# Fitting a nanobody to an alpha-macroglobulin-like TED domain

This site poses a mixed chemical problem: a largely hydrophobic loop lies among helices bearing charged and polar side chains. A binder must cover nonpolar surface while finding partners for charges and exposed backbone.

The target, an alpha-macroglobulin-like TED domain: MMGAALQNIDRLLAMPHGCGEQNMVRFAPNIYIQQYLEKSGQLTPEIRDKAQGFLKSGYQRELKYKHDDGSYSAFGKSDATGNTWLTAFVVKCFGQARPYIFIDQQHIEDALKWLQQHQMESGCFQSVGKLLNNALQV

The starting nanobody: EVQLVESGGGLVQAGGSLRLSCAASGSDISKVGIGWYRQAPGKQRVVVASIYAGGGTDYSNSVKGRFTISRDNAKNTVYLQMNSLKPEDTAVYYCWLQSYGISQYWGQGTQVTVSS

This is the structural model for those sequences.
């Protein structure tokens, strides 16, 4: 039994908001908490609908921070270029959200193409690419 | 390999009902997003209804209150109950599935024709 600390975990579900970075940091817990409650048999229709609504809102908001080349950044097109760690984080989160909300595949494909083009410029991207490959082997 | 097979389409008079079925294989529908798109003649394919892991549903405004999506996990089959059909509902209806990552799949489509 997990204990009292987990009895109110659904209160961690929250509406994503803010710039591209803040929005995604607030988006991700809605996936993880929903996954936990689902696996533990504790996902009620009320909690599910709340999580779904927050994921849909966060998905649409993050698209405002998408560049024409498929990358993402904290302030979107107001930034000169996309941000590698944020773009990778978006790909991970959107892919993980697809069982729970509609996610247009093109956004993920655009972001992956951009990340692959920038892999040689950032050592950090190399580990993200391997993680995505492992996740697709389920 | 994931396969989606639609059935249940046909010709029906306005005000009538139809129930579409989509039998899935190669994927556990309890763990994916699955649902229905439709394509009216000369128009783009648009979402109608979907059901997601955990049981959450979504409906387009044009069908809300008239259509109901459901699933039978034991049969790995999703259903679209279409009531109070209108001529505007005439379209090819496609079953559609999205899973973790970037995988998505489409059925062959089934024709629904609503006569006035």
């Amino acid at each position: 039994m997990m204990g009292a600390a987990l009895q109110n975990i659904d209160r961690l579900l929250a509406m994503p908001h803010g710039c591209g970075e803040q929005n995604m940091v607030r988006f991700a817990p809605n996936i993880y908490i929903q996954q936990y409650l689902e696996k533990s048999g504790q996902l009620t229709p009320e909690i599910r609908d709340k999580a779904q609504g927050f994921l849909k809102s966060g998905y649409q908001r993050e698209l405002k921070y998408k560049h024409d080349d498929g990358s993402y950044s904290a302030f979107g097109k107001s930034d000169a270029t996309g941000n590698t760690w944020l773009t990778a984080f978006v790909v991970k989160c959107f892919g993980q959200a697809r069982p729970y909300i509609f996610i247009d595949q093109q956004h993920i494909e655009d972001a992956l193409k951009w990340l692959q083009q920038h892999q040689m410029e950032s050592g950090c991207f190399q580990s993200v690419g391997k993680l995505l490959n492992n996740a697709l082997q389920v | 390999e994931v396969q989606l097979v639609e059935s249940g389409g046909g010709l029906v008079q306005a005000g009538g009902s139809l129930r579409l079925s989509c039998a899935a294989s190669g994927s556990d529908i309890s763990k994916v997003g699955i649902g229905w798109y439709r394509q009216a003649p000369g128009k783009q394919r648009v979402v109608v209804a979907s059901i997601y892991a955990g049981g959450g549903t979504d409906y387009s405004n044009s069908v809300k209150g008239r259509f109901t999506i459901s699933r039978d996990n034991a049969k790995n089959t999703v259903y679209l109950q279409m009531n109070s059909l209108k001529p505007e509902d005439t379209a090819v209806y496609y079953c559609w599935l999205q899973s973790y990552g970037i995988s998505q799949y489409w059925g062959q489509g089934t024709q629904v024709t609503v006569s006035s």

Numbering is sequential along each chain, not by an antibody scheme. All structures and outcomes here are computed predictions, not laboratory measurements.

Initially, the binder's CDR2 covers the target's P99–F102 loop, while CDR3 lies along target R98, Q105 and I108. Each step mutates the reference, meaning the best design so far.

## CDR2 and the target loop

Step 1. What effect do A53R and G56A have on affinity?

Result: Predicted affinity increases, and both are kept. In CDR2, R53 preserves alanine's contacts with target P99 and Y100 and adds a salt bridge to target E38. A56 rests against target R48, which glycine only grazes. Either gain could outweigh the loss of two CDR3 contacts.

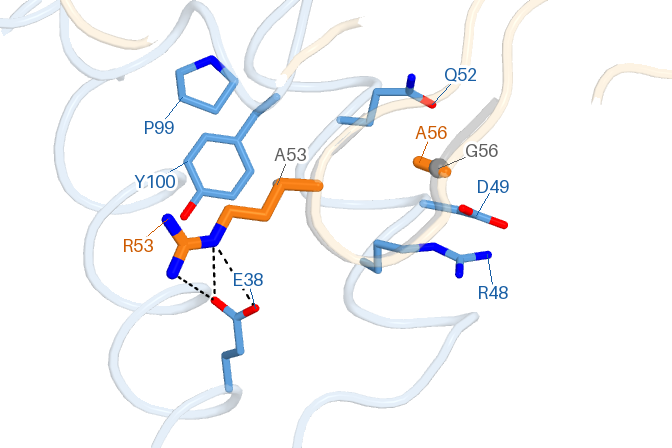
A53R and G56A near target E38, R48, P99 and Y100, with old side chains gray, new ones orange and target residues blue. In every panel, a dashed line is a polar contact in that particular model; the description keeps to bonds found in a majority of the models.

Step 2. In which direction does Y52F shift affinity?

Result: Upward, in the prediction, and F52 is kept. Both rings pack against target P99 through F102. Tyrosine's hydrogen bond to the target F102 backbone disappears, suggesting that nonpolar contact matters more here. Binder Y100 also gains contact with target L136.

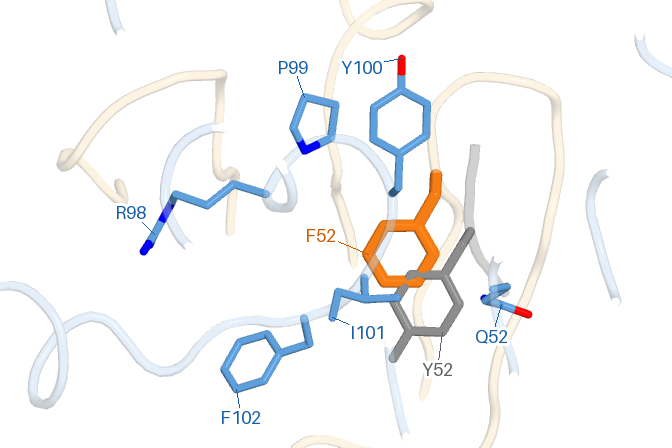
Y52F beside target P99, Y100, I101 and F102.

Step 3. Would adopting F52Q, R53Y and Q104N improve the binder?

Result: No, a large predicted setback, so the reference stays. No reliable complex emerges. The mutations remove the ring covering the target loop and the charge paired with target E38, and shorten the CDR3 side chain against target Q105. Their shares cannot be separated.

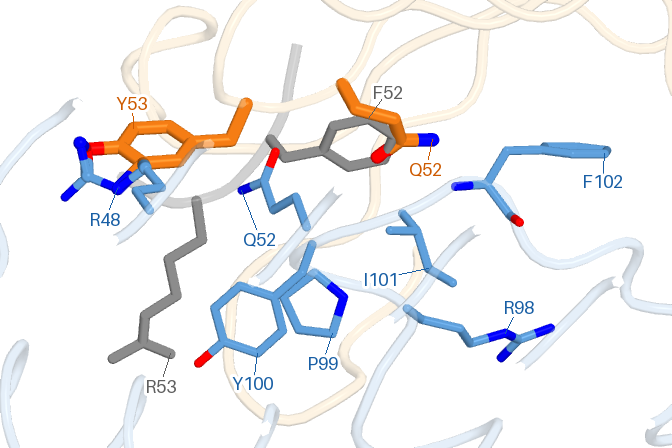
F52Q and R53Y near target R48, Q52 and R98–F102.

## CDR3 and its neighbors

Step 4. Is binding increased, decreased or unchanged by G55R and Q98K?

Result: Greatly decreased in the model, with no dependable pose; neither is kept. In the reference, binder Q98 hydrogen-bonds to the backbone of target R98, I101 and I103. Lysine cannot accept hydrogen bonds as an amide does. Both mutations may also invite repulsion: K98 from target R98, and CDR2's R55 from target R48.

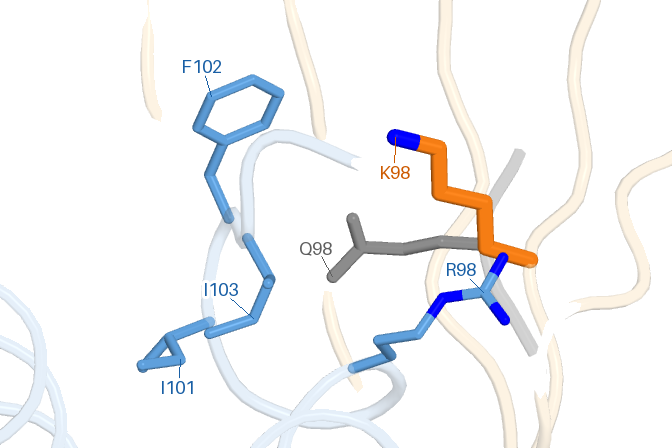
Q98K beside target R98, I101, F102 and I103.

Step 5. How does G101A affect affinity?

Result: No discernible effect is predicted, so glycine stays. This CDR3 position trades a backbone hydrogen bond with target G95 for one with target R98, apparently an even exchange.

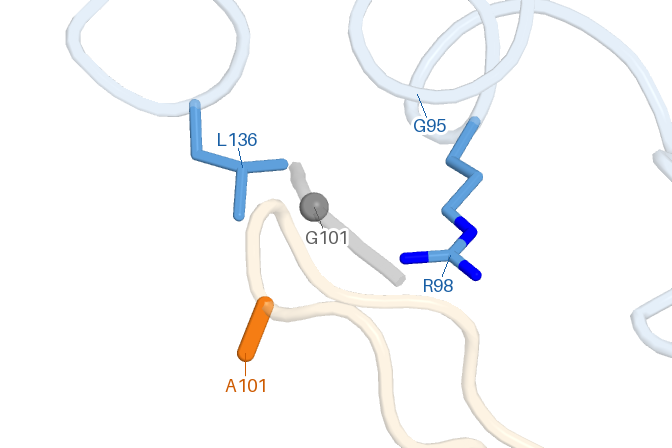
G101A near target G95, R98 and L136.

Step 6. Which way do G101K, I102L and S103K move affinity?

Result: Upward; computed affinity rises, and all three are kept. Binder K101, K103 and S99 now make backbone hydrogen bonds to target R98. L102 retains isoleucine's contacts with target Q105 and I108, while exchanging target L112 for L136. Because the lysines bond through backbone, the gain may reflect loop shape more than charge.

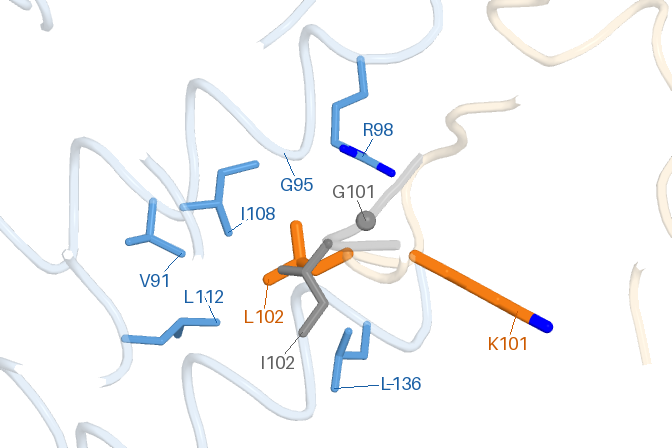
I102L and G101K near target V91, G95, R98, I108, L112 and L136.

Step 7. Would swapping in K31T, F52A and S99R give a better binder?

Result: No, a major predicted setback, and all are dropped. The model cannot place the binder confidently. Alanine removes the ring from the target loop, and binder R99 could repel target R98. CDR1's K31 only brushes target P99 in the reference, making its replacement a less obvious cause.

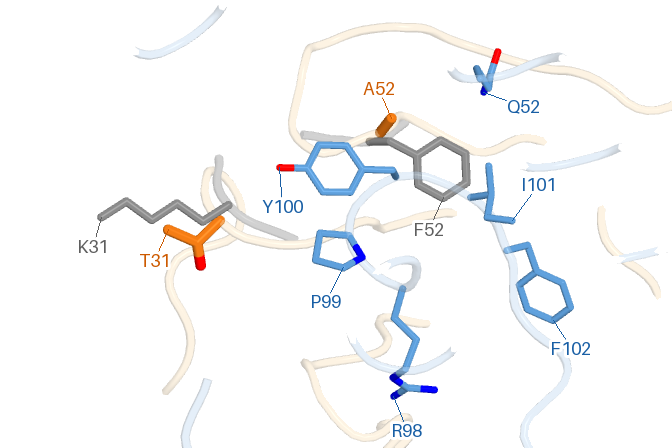
F52A and K31T, overlaid on the earlier design's pose, near target Q52 and R98–F102.

Step 8. Does L97V increase binding, decrease it or leave it unchanged?

Result: Predicted binding is essentially unchanged, so leucine stays. Either side chain at this CDR3 position scarcely reaches target R98.

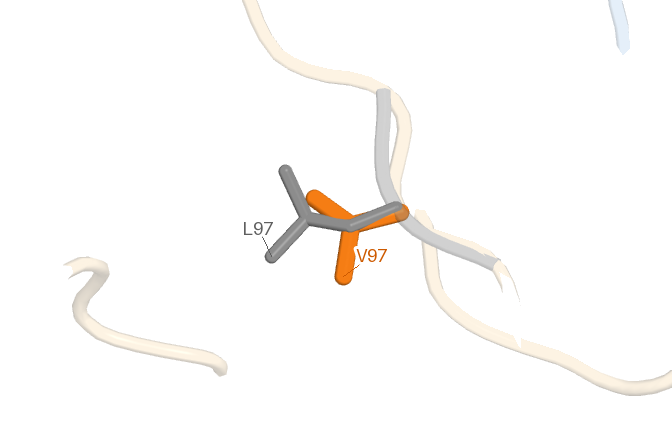
L97V, with no target residue close enough to draw.

Step 9. What does Y100T do to affinity?

Result: Nothing discernible in the prediction, so tyrosine stays. Binder Y100 hydrogen-bonds to target Q35 and packs against target Q96, P99 and V138. Threonine retains only the P99 contact. The ring's contacts shift between designs, which may mean that they contribute little.

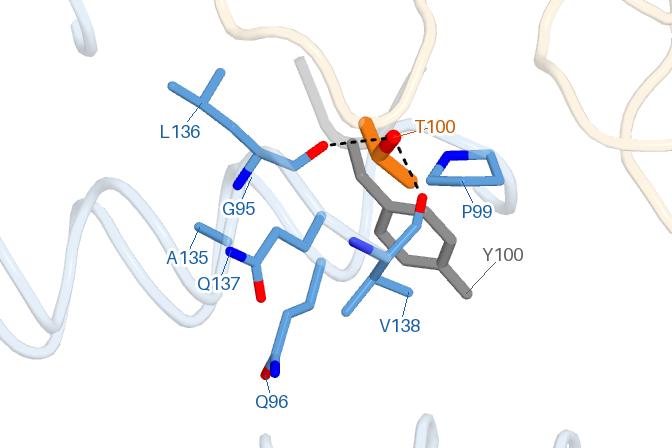
Y100T near target G95, Q96, P99 and A135–V138.

Step 10. In which direction do G55Q, L97I and L102W shift affinity?

Result: Sharply downward, as modelled; none is kept. Binder positions 55 and 97 have little target contact before or after. W102 spreads across target V91, G95, I108, L131 and A135, but the backbone bond to target Q105 disappears, as does binder Q104's packing there. The bulky ring may displace CDR3, though losing glycine's flexibility at 55 could also matter.

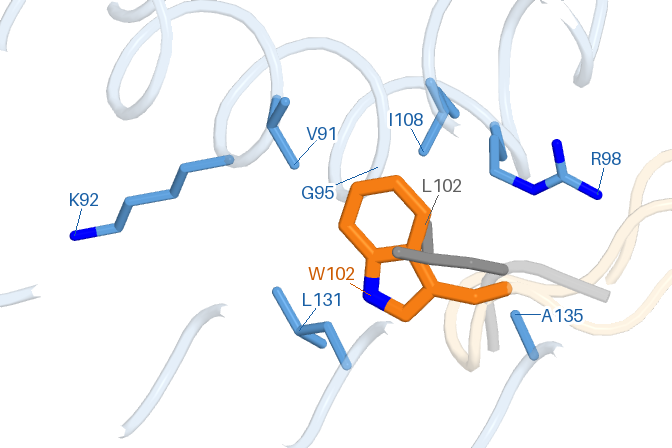
L102W among target V91, G95, I108, L131 and A135.

Step 11. Would Q98W, L102A and Q104M improve on the reference?

Result: No, a large computed setback with no trustworthy pose, and all are discarded. Tryptophan replaces the amide that bonds to the target backbone, alanine shrinks the side chain against target I108, and methionine alters the contact with target Q105. Any could contribute.

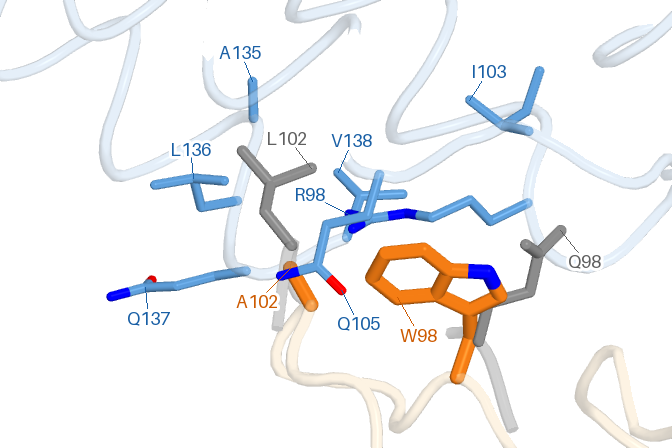
Q98W and L102A near target R98, I103, Q105 and A135–V138.

Step 12. Is binding increased, decreased or unchanged by Q98F alone?

Result: Predicted binding is greatly decreased, so glutamine stays. Phenylalanine packs against target R98, F102 and I103 but cannot make glutamine's hydrogen bonds. Binder Y100 and K101 lose contacts too. Consistent with the lysine and tryptophan variants, this suggests that the target backbone needs the amide here.

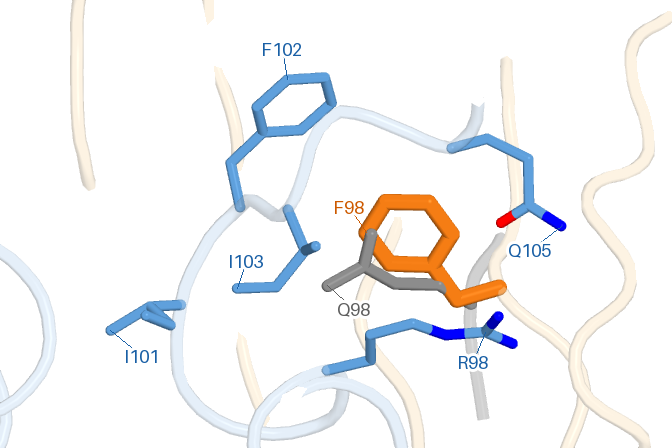
Q98F beside target R98, I101, F102, I103 and Q105.

## The flanking helices and the loop's edge

Step 13. What effect do A56R, D58E and Q104L have on affinity?

Result: Predicted affinity increases, and all three are kept. Where alanine touches only target R48, binder R56 also packs against target D49 and Q52 and hydrogen-bonds to target Q52 and the target Y100 backbone. E58 preserves the salt bridge to target K56, and L104 still packs against target Q105. R56 is the likeliest contributor, although it is not tested alone.

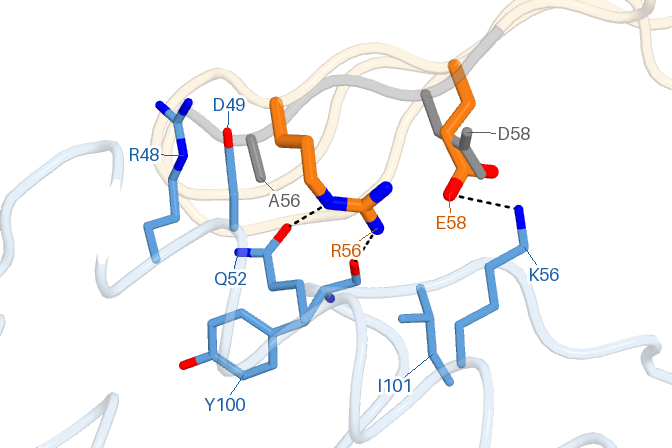
A56R and D58E near target R48, D49, Q52, K56 and Y100.

Step 14. Which way does G33R move affinity?

Result: Steeply downward in the model, which finds no convincing pose; glycine stays. This CDR1 glycine lies just off target R98 and P99. Arginine probably crowds that space and brings like charges together.

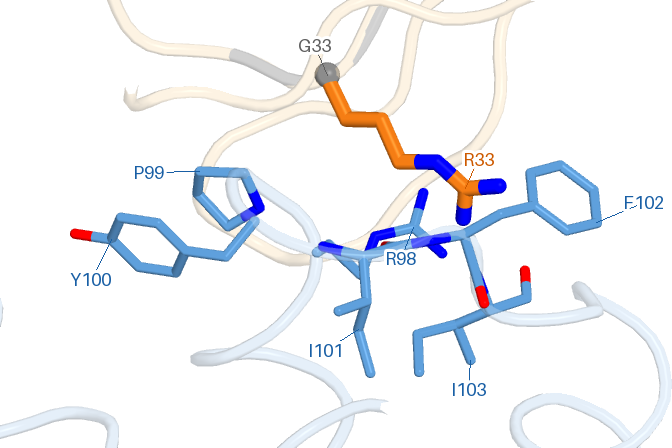
G33R, overlaid on the earlier design's pose, near target R98–I103.

Step 15. Would adopting R53N and S99W improve the binder?

Result: No, a predicted setback, and neither is kept. N53 retains the target loop contacts and hydrogen-bonds to target R48, but loses the salt bridge to target E38. W99 loses serine's backbone bond to target R98 and gains little. Binder G54 and R56 also lose contact with target R48, so the cost may be shared.

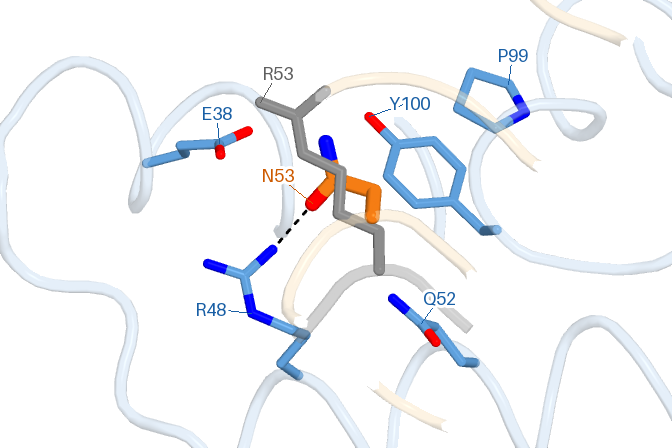
R53N near target E38, R48, Q52, P99 and Y100.

## The whole interface

The best design comes from step 13. It carries Y52F, A53R, G56R, D58E, G101K, I102L, S103K and Q104L, and is predicted to bind far better than the start, with a confidently modelled interface.

Its sequence: EVQLVESGGGLVQAGGSLRLSCAASGSDISKVGIGWYRQAPGKQRVVVASIFRGGRTEYSNSVKGRFTISRDNAKNTVYLQMNSLKPEDTAVYYCWLQSYKLKLYWGQGTQVTVSS

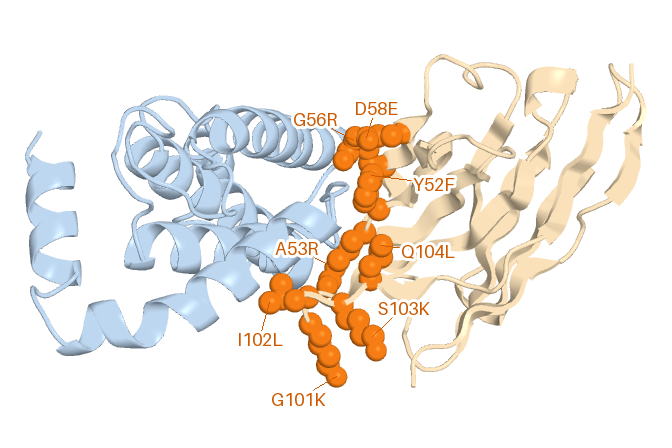
The final complex, with the target pale blue, the binder pale orange and side chains that differ from the start as orange spheres.

The predictions favor a nonpolar ring at binder position 52 over the target's P99–F102 loop, with binder V47 and W96 also covering target F102. They favor glutamine at binder 98 to pair with the target backbone, and a medium aliphatic side chain at 102 against target V91, I108 and L112.

Around this core, the favored design has binder R53 facing target E38, R56 reaching target Q52, and an acid at 58 facing target K56. Its CDR3 backbone bonds to target R98 and Q105. Binder positions 97 and 100 tolerate the smaller residues tried.

The predictions argue most directly against an aromatic at binder 98 or arginine at 33. With less certainty, since these mutations come in groups, they discourage removing the ring at 52, replacing G55, enlarging S99, or making 102 much larger or smaller.